The target is a DUF4287 domain-containing protein from Actinomycetes, or possibly one domain of it. The binding site is a loop and the helices around it.

Target sequence: MSQFRSVQTQQTHESLIDRLPKVTGHDLAHWLQRVEEGPGLLRFAERVNWLRDEHNLPHNYAAALVHEADLRRRAIKV

The binder is an antibody Fv with a heavy chain (HC) and a light chain (LC), each numbered sequentially.

Starting design: VH: QVQLVESGGGVVQPGGSLRLSCAASGFTFSSYEMHWVRQVPGKGLEWVAIIMAKSGRQYYADSVQGRFTISRDNSKKTLFLRMNSLRAEDTAVYYCAKPEGFRPYFAYWGQGTLVTVSS VL: DIQMTQSPSTLSASVGDRVTITCRASQGIRNYLAWYQQKPGKAPKLLIYKASSLQSGVPSRFSGSGSGTEFTLTITSLQPEDFATYYCQQNSDYYTFGQGTKVEIK

A model of the two together, with the target as the first chain:
């Protein structure tokens, strides 16, 4: 059950990142820079809310973007 | 030219209340988050609060959470800090501050307004 | 809470000296660090952002370096107007300032 949910979350994440430029008019690099240069709010929910409220991103795109930024910030490796 | 002018500081007893104002000009006020930062005379700097540009969401340092309220009036280009339940350790010069663009670095500061909490 | 520790607390120097101030973070903050200069009775002035980027209008004798937990501010030829207090500030998790380094005339 948890393995199934993890697979769906990963596939959804990659799909949202791939669609980000078309939906928002800006590429991933643009948004990653916005997140990096945003206010010093570390918590996941705070950064998601900032993207939603200040940059009008839909929730799922904001969450995917913050997650992607976190992966790159931590240099998380498989 | 970006200008930030604080006012409303003064002497107040412990447990008292005070409201600070920061008049802003020279930029599109409604486009930027705004901050309060304080400094005990002769000592270090402490960030106090932020309010977001569009949503008006507010975040506070732990030292002031539940006692201070940051707010803004975008039509009047004014930032506020309402301080309740004041303590001696709240004695400081209070600055309003603006980031450079959207970067979280305080490029613009007012002259500061002094709040003294003493019995 | 990310704590920022500056050293030295006070530094005596002469005009023309090379001055180095160190700032240490209690945990990794990558390059999310700024340096400020403050003179008595004045608000802080931003000098360096992103650890090493020079703010517009700041003389090139100021430079910043470091990443992770250790950072330095260097003034390569101290001028009379550089006698001031210097603060580092992280913005990786909210905002925390170092306690300051006062640069005094020798």
């Amino acid at each position: 059950m948890s393995q199934f949910r993890s697979v769906q979350t990963q596939q959804t994440h990659e799909s949202l990142i791939d669609r980000l430029p078309k939906v928002t008019g800006h590429d991933l690099a643009h948004w990653l820079q916005r997140v990096e240069e945003g206010p010093g709010l570390l918590r996941f929910a705070e950064r998601v809310n900032w993207l939603r409220d200040e940059h009008n991103l839909p929730h799922n795109y904001a969450a995917a973007l913050v997650h992607e930024a976190d992966l790159r910030r931590r240099a998380i490796k498989v | 030219q970006v200008q930030l002018v604080e006012s409303g500081g003064g002497v107040v007893q412990p447990g008292g209340s005070l409201r600070l104002s920061c008049a802003a000009s020279g930029f599109t006020f409604s486009s930027y988050e705004m901050h309060w930062v304080r400094q005990v005379p002769g000592k270090g700097l402490e960030w106090v609060a932020i309010i977001m540009a569009k949503s008006g969401r507010q975040y506070y340092a732990d030292s002031v959470q539940g006692r201070f309220t940051i707010s803004r009036d975008n039509s009047k280009k004014t930032l506020f800090l309402r301080m309740n339940s004041l303590r001696a350790e709240d004695t400081a010069v209070y600055y309003c501050a603006k980031p450079e663009g959207f970067r979280p670095y305080f490029a613009y500061w007012g002259q500061g307004t002094l709040v003294t909490v003493s019995s | 809470d990310i704590q920022m520790t500056q050293s030295p607390s006070t530094l005596s120097a002469s005009v023309g000296d090379r001055v180095t101030i160190t700032c240490r973070a209690s945990q990794g903050i990558r390059n999310y660090l700024a340096w400020y200069q403050q003179k008595p009775g004045k608000a802080p002035k931003l000098l360096i952002y992103k650890a090493s980027s020079l703010q517009s209008g700041v003389p090139s004798r100021f430079s910043g370096s470091g990443s992770g937990t250790e950072f330095t501010l260097t003034i390569t030829s101290l001028q009379p107007e550089d006698f001031a207090t210097y603060y580092c500030q992280q913005n990786s998790d909210y905002y925390t300032f170092g306690q300051g380094t006062k640069v005094e005339i020798k």

Binder residues carry a chain label here, while unlabelled residues belong to the target. The target loop presents Gly38, Pro39, Gly40, Leu41 and Leu42, flanked by acidic residues (Glu36, Glu37, Glu46, Asp53, Glu54), with Trp50 and Arg73 nearby. All structures and outcomes come from computation, not experiment. Each variant is built on and compared with the template, the best design so far.

## Variant 1

Together, HC R103S, LC N31F and LC Y95F are predicted to bind worse. Originally, HC Arg103 rests against Glu37, LC Tyr95 hydrogen-bonds to the Gly40 backbone, and LC Asn31 has no stable partner. The variant cannot be placed reliably, so its contacts are unknown.

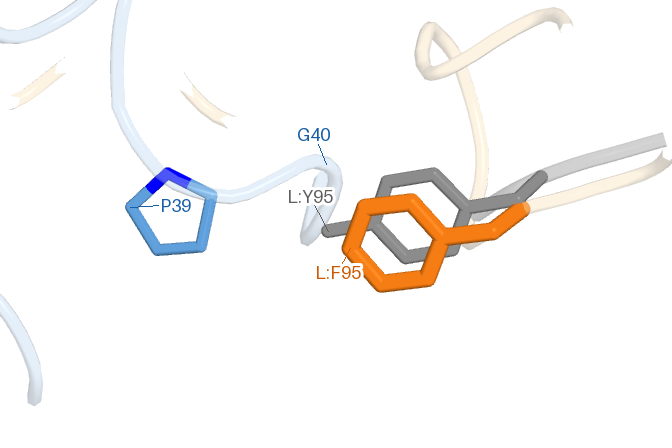
LC Y95F near Pro39 and Gly40, with the old side chain gray, the new one orange and target residues blue. These views use one predicted model apiece and draw its polar contacts as dashes; the text goes by what most predictions agree on, which may be fewer bonds.

## Variant 2

With HC R57N, HC F102P and LC Y94K, computed binding goes down. Asparagine cannot keep the salt bridge from HC Arg57 to Asp53, and lysine replaces a tyrosine that touches Gly40, Leu41 and Glu46. HC Phe102 only grazes the target. Without a dependable model, no single change can be blamed.

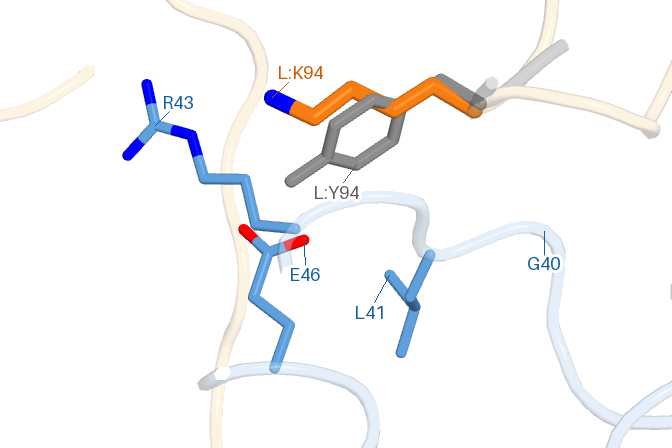
LC Y94K beside Gly40, Leu41, Arg43 and Glu46.

## Variant 3

The combination of HC I50L, HC R57Y and HC F102I scores below the template. HC Ile50 and HC Phe102 make only marginal contacts, so losing the charge opposite Asp53 is a plausible cause, though the binding geometry is again uncertain.

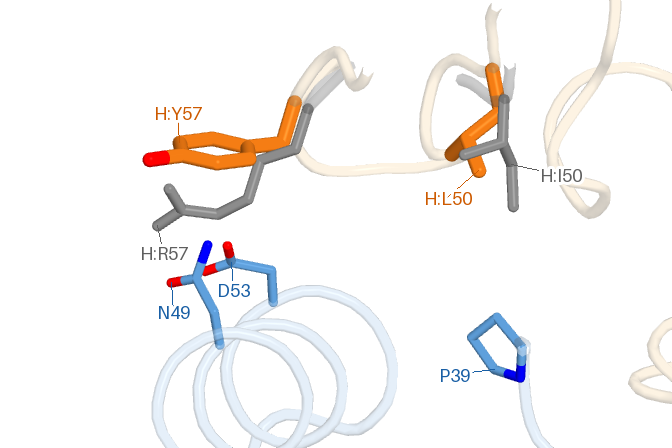
HC R57Y and HC I50L with Pro39, Asn49 and Asp53.

## Variant 4

HC Y59W, HC R103N and LC Y32K are jointly predicted to be neutral. HC Trp59 keeps the packing against Leu41 and Glu46 and adds a hydrogen bond to Glu46, while LC Lys32 gains a salt bridge with Glu36. However, HC Asn103 hardly reaches Glu37, and HC Met52 loses Leu41. Gains and losses may cancel, and the template stays.

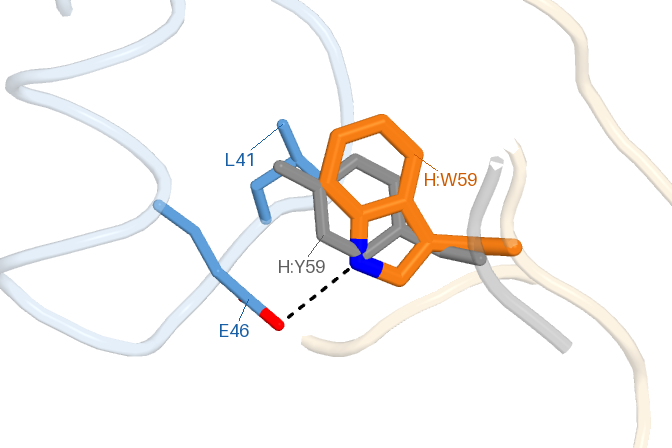
HC Y59W next to Leu41 and Glu46.

## Variant 5

Computed binding drops sharply with HC R57H, LC R30V and LC Y95F. Valine removes a positive charge close to Arg73, which might seem helpful, but the other changes give up the arginine paired with Asp53 and the hydroxyl near Gly40. No reliable structure emerges to separate these effects.

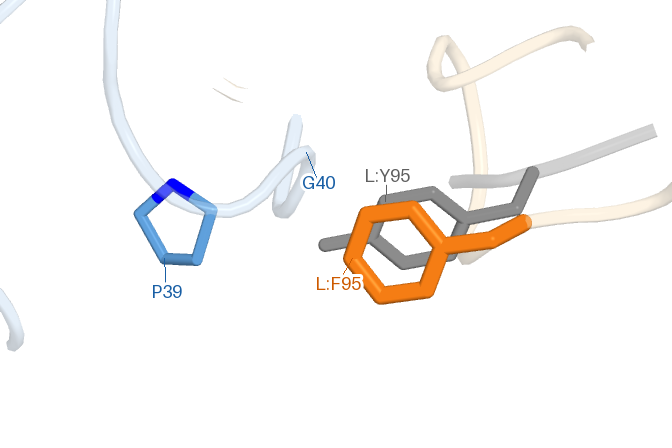
LC Y95F alongside Pro39 and Gly40.

## Variant 6

LC S92D with LC D93S is predicted to bind far better. In effect, an acid moves one position along CDR-L3. LC Asp93 lay against hydrophobic Leu42, whereas LC Asp92, replacing a serine that only brushed Leu42, forms a salt bridge with Arg73. LC Ser93 touches the loop lightly, LC Tyr94 gains packing on Leu42, and HC Arg103 gains a hydrogen bond to the Gly38 backbone. The charge seems better placed, and this variant becomes the template.

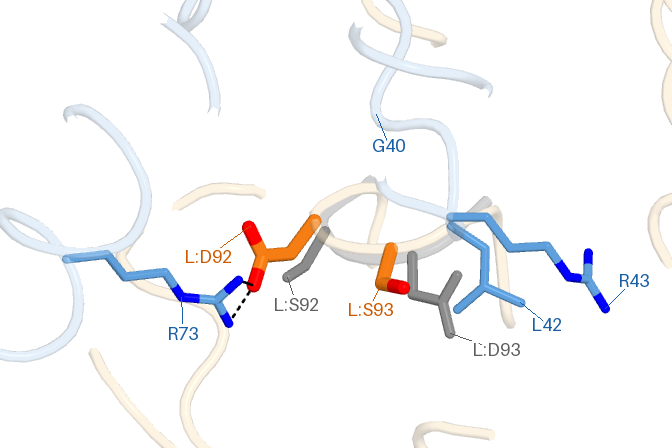
LC S92D and LC D93S with Gly40, Leu42, Arg43 and Arg73.

## Variant 7

HC E33Y, HC M52L and HC A53S together score above the template. HC Glu33 scarcely touched Pro39, but tyrosine packs against Pro39 and Glu54 and hydrogen-bonds to Trp50 and Glu54. HC Leu52 gives up the methionine's packing on Pro39, Leu41 and Trp50, and HC position 53 remains peripheral. Trading an acid for a hydrogen-bonding ring near this acidic patch may explain the gain, although that change is not isolated. All three carry forward.

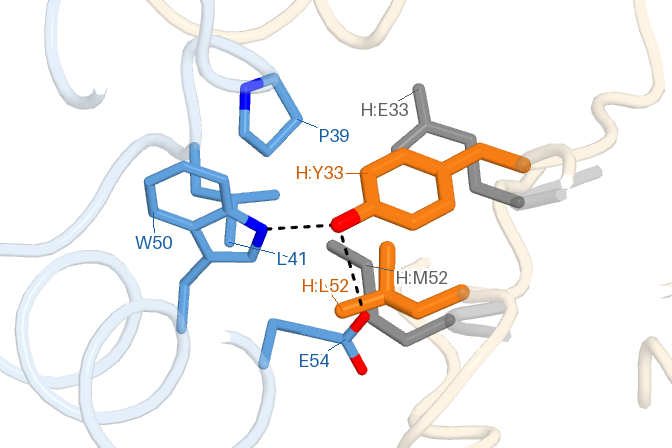
HC E33Y and HC M52L among Pro39, Leu41, Trp50 and Glu54.

## Variant 8

On its own, HC Y33R is predicted to be strongly deleterious. Arginine might be expected to suit Glu54, yet the complex can no longer be modelled with confidence. The tyrosine's fit between Pro39, Trp50 and Glu54 probably matters more than complementary charge.

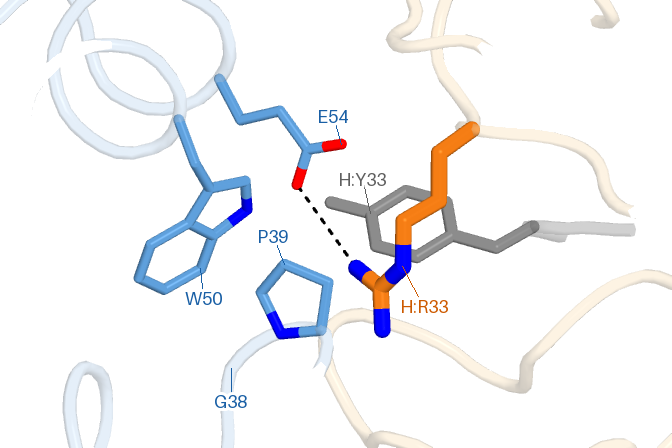
HC Y33R near Gly38, Pro39, Trp50 and Glu54.

## Variant 9

Computed binding goes up with HC F102P alone. Both residues lie against Gly38, so the contacts do not explain the difference, though proline may stiffen CDR-H3 in a useful shape. The same change appeared in variant 2, with other changes and on an earlier template, so a group's outcome need not apply to each member. HC Pro102 joins the template.

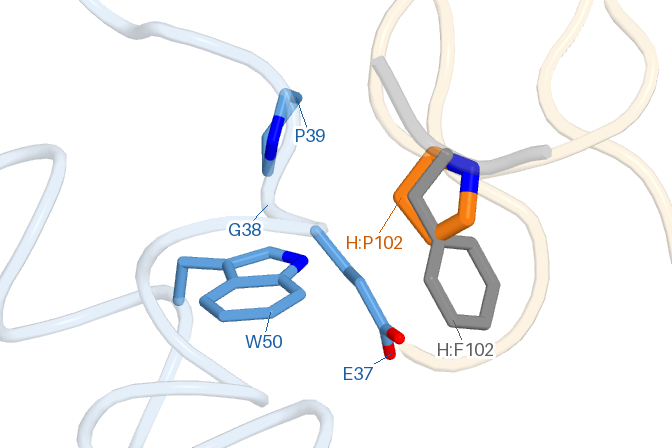
HC F102P with Glu37, Gly38, Pro39 and Trp50.

## Variant 10

LC S93D scores far below the template. The restored aspartate presses against Leu42, where serine made only light contact. A carboxylate beside a hydrophobic side chain, and next to LC Asp92, is probably costly. This suggests that removing it contributed to the gain in variant 6.

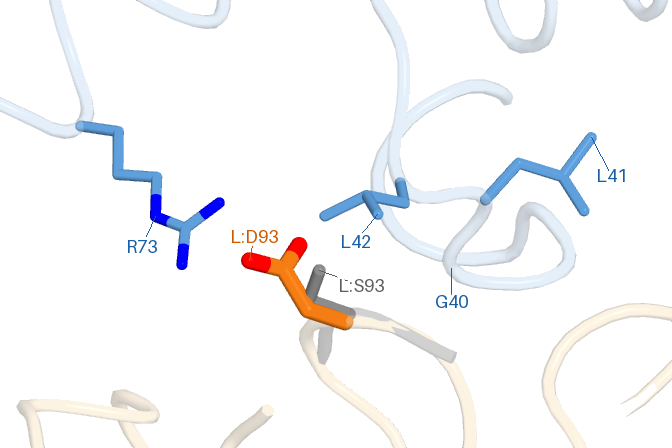
LC S93D near Gly40, Leu41, Leu42 and Arg73.

## Variant 11

Pairing LC S93D with LC Y95F is predicted to bind much worse. The aspartate again meets Leu42, and LC Tyr94 loses its contact there. LC Phe95 packs on Pro39 and Gly40 but lacks the tyrosine's hydrogen bond, which in this template goes to the Pro39 backbone. Since LC S93D alone causes a large drop, the hydroxyl's contribution is unclear.

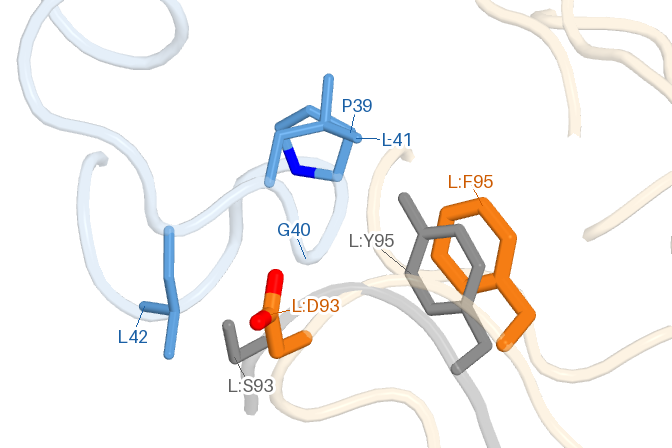
LC Y95F and LC S93D along Pro39, Gly40, Leu41 and Leu42.

## Variant 12

HC I50N and LC Y95S send computed binding steeply down. HC Ile50 grazed Pro39, and LC Tyr95 both packed against it and bonded to its backbone. Neither replacement keeps a stable contact. Serine has a hydroxyl but is presumably too short to reach, and a new hydrogen bond from LC Tyr94 to Arg43 does not compensate.

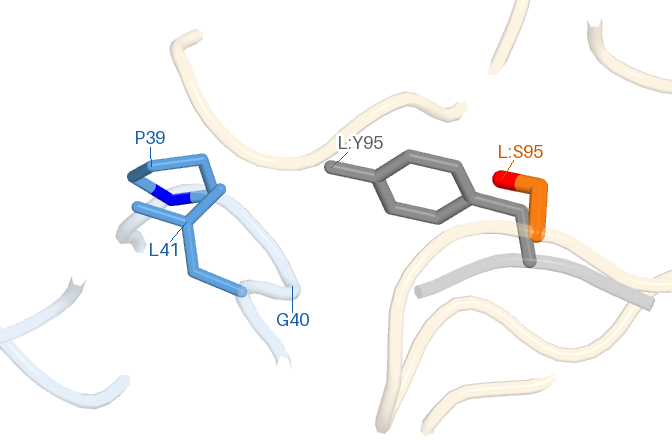
LC Y95S with Pro39, Gly40 and Leu41.

## Variant 13

HC Q58K is predicted to be neutral and is not kept. Neither side chain engages the target, so the added positive charge apparently finds no partner despite the acidic site.

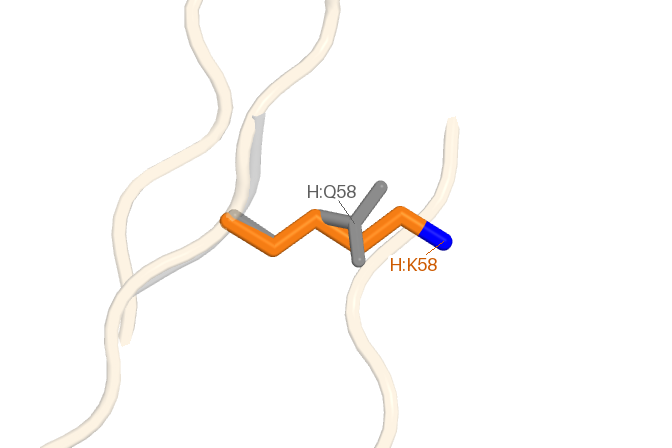
HC Q58K, with no target residue close enough to draw.

## Variant 14

LC Q27E plus LC Y94F scores below the template. LC position 27 has no stable contact either way. LC Phe94 keeps the backbone hydrogen bond with Gly40 and the packing on Leu41 and Leu42, but loses the bond to Glu46. The missing hydroxyl is the likelier cause.

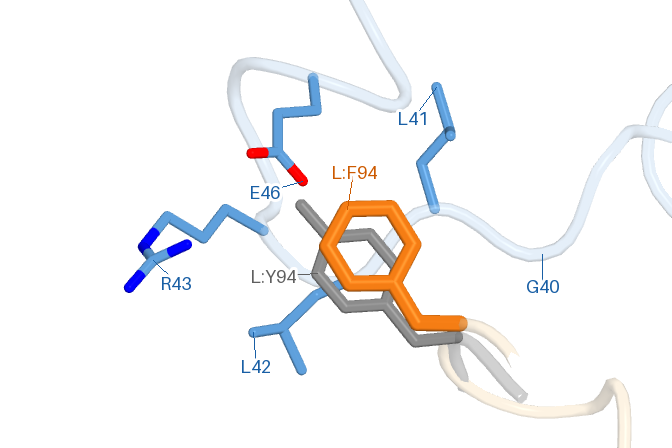
LC Y94F amid Gly40, Leu41, Leu42, Arg43 and Glu46.

## Variant 15

Computed binding is essentially unchanged by LC G28L. The leucine's backbone makes a hydrogen bond to Arg73 that glycine lacked, but this peripheral contact brings no evident benefit, and glycine stays.

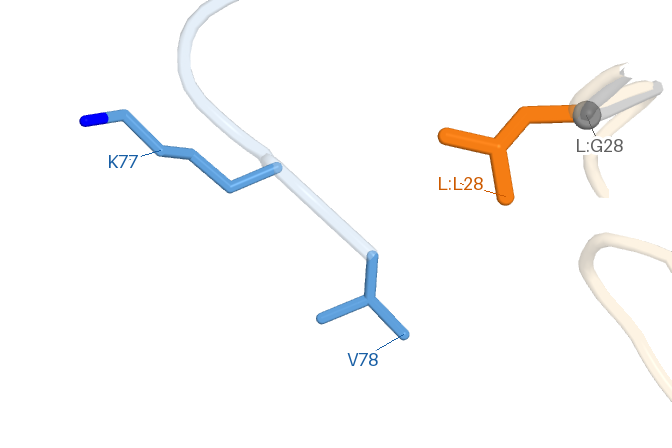
LC G28L near Lys77 and Val78.

## Variant 16

HC Y59F combined with LC Y94F is predicted to be deleterious. Both rings keep their packing, and the contact lost is again the hydrogen bond from LC Tyr94 to Glu46. Together with variant 14, this points to that hydroxyl, although LC Y94F is never tested alone.

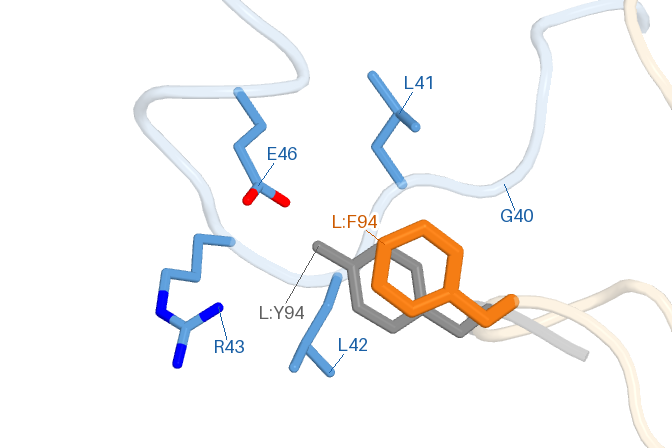
LC Y94F with Gly40, Leu41, Leu42, Arg43 and Glu46.

## Variant 17

With HC Y33W, LC G28A and LC Y32W, the design is predicted to bind far worse. HC Trp33 lies against Gly38 and Pro39 and loses the tyrosine's hydrogen bonds to Trp50 and Glu54. HC Ser55 also loses a bond to Glu54, and LC Tyr95 its packing on Pro39. LC Trp32 retains contact with Glu36, while LC Ala28 picks up Lys77. The bulkier ring at HC position 33 is the leading suspect.

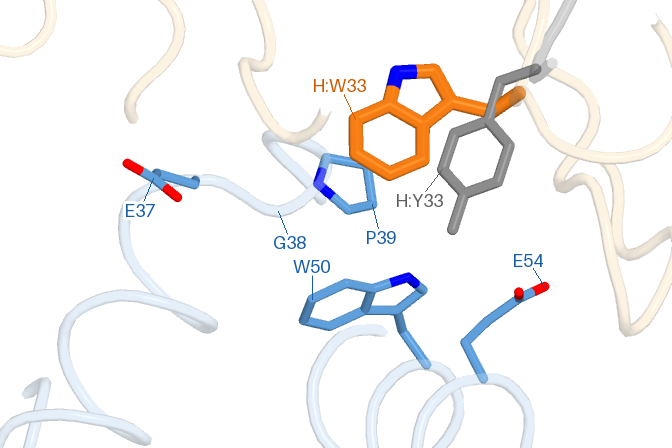
HC Y33W beside Glu37, Gly38, Pro39, Trp50 and Glu54.

## What the predictions favor

The best design is variant 9, which carries HC E33Y, M52L, A53S and F102P with LC S92D and D93S. It is predicted to bind far better than the starting design, through a confidently modelled interface.

Final design: VH: QVQLVESGGGVVQPGGSLRLSCAASGFTFSSYYMHWVRQVPGKGLEWVAIILSKSGRQYYADSVQGRFTISRDNSKKTLFLRMNSLRAEDTAVYYCAKPEGPRPYFAYWGQGTLVTVSS VL: DIQMTQSPSTLSASVGDRVTITCRASQGIRNYLAWYQQKPGKAPKLLIYKASSLQSGVPSRFSGSGSGTEFTLTITSLQPEDFATYYCQQNDSYYTFGQGTKVEIK

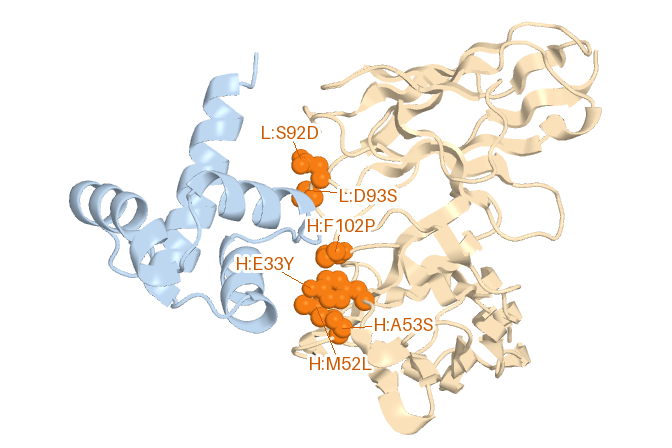
The final complex, with the target pale blue, the binder pale orange and side chains that differ from the start as orange spheres.

The predictions favor surrounding the target's Pro39 to Leu42 loop with tyrosines that both pack and hydrogen-bond. HC Tyr33 reaches Trp50 and Glu54, LC Tyr94 reaches Glu46, and LC Tyr95 reaches the Pro39 backbone. HC Tyr59 adds an aromatic face against Leu41, and HC Pro102 is preferred to phenylalanine beside Gly38.

Around this core, charges appear useful where they have a partner, as with LC Asp92 opposite Arg73 and HC Arg57 opposite Asp53, though neither is tested alone. HC Ser55 bonds to Glu54, and HC Arg103 to the backbone from Glu36 to Gly38. LC position 93 favors a small, uncharged serine.

The clearest things to avoid are aspartate at LC position 93, against Leu42, and arginine at HC position 33. Evidence from combined changes also argues against enlarging HC Tyr33, shortening LC Tyr95 or removing the hydroxyl of LC Tyr94.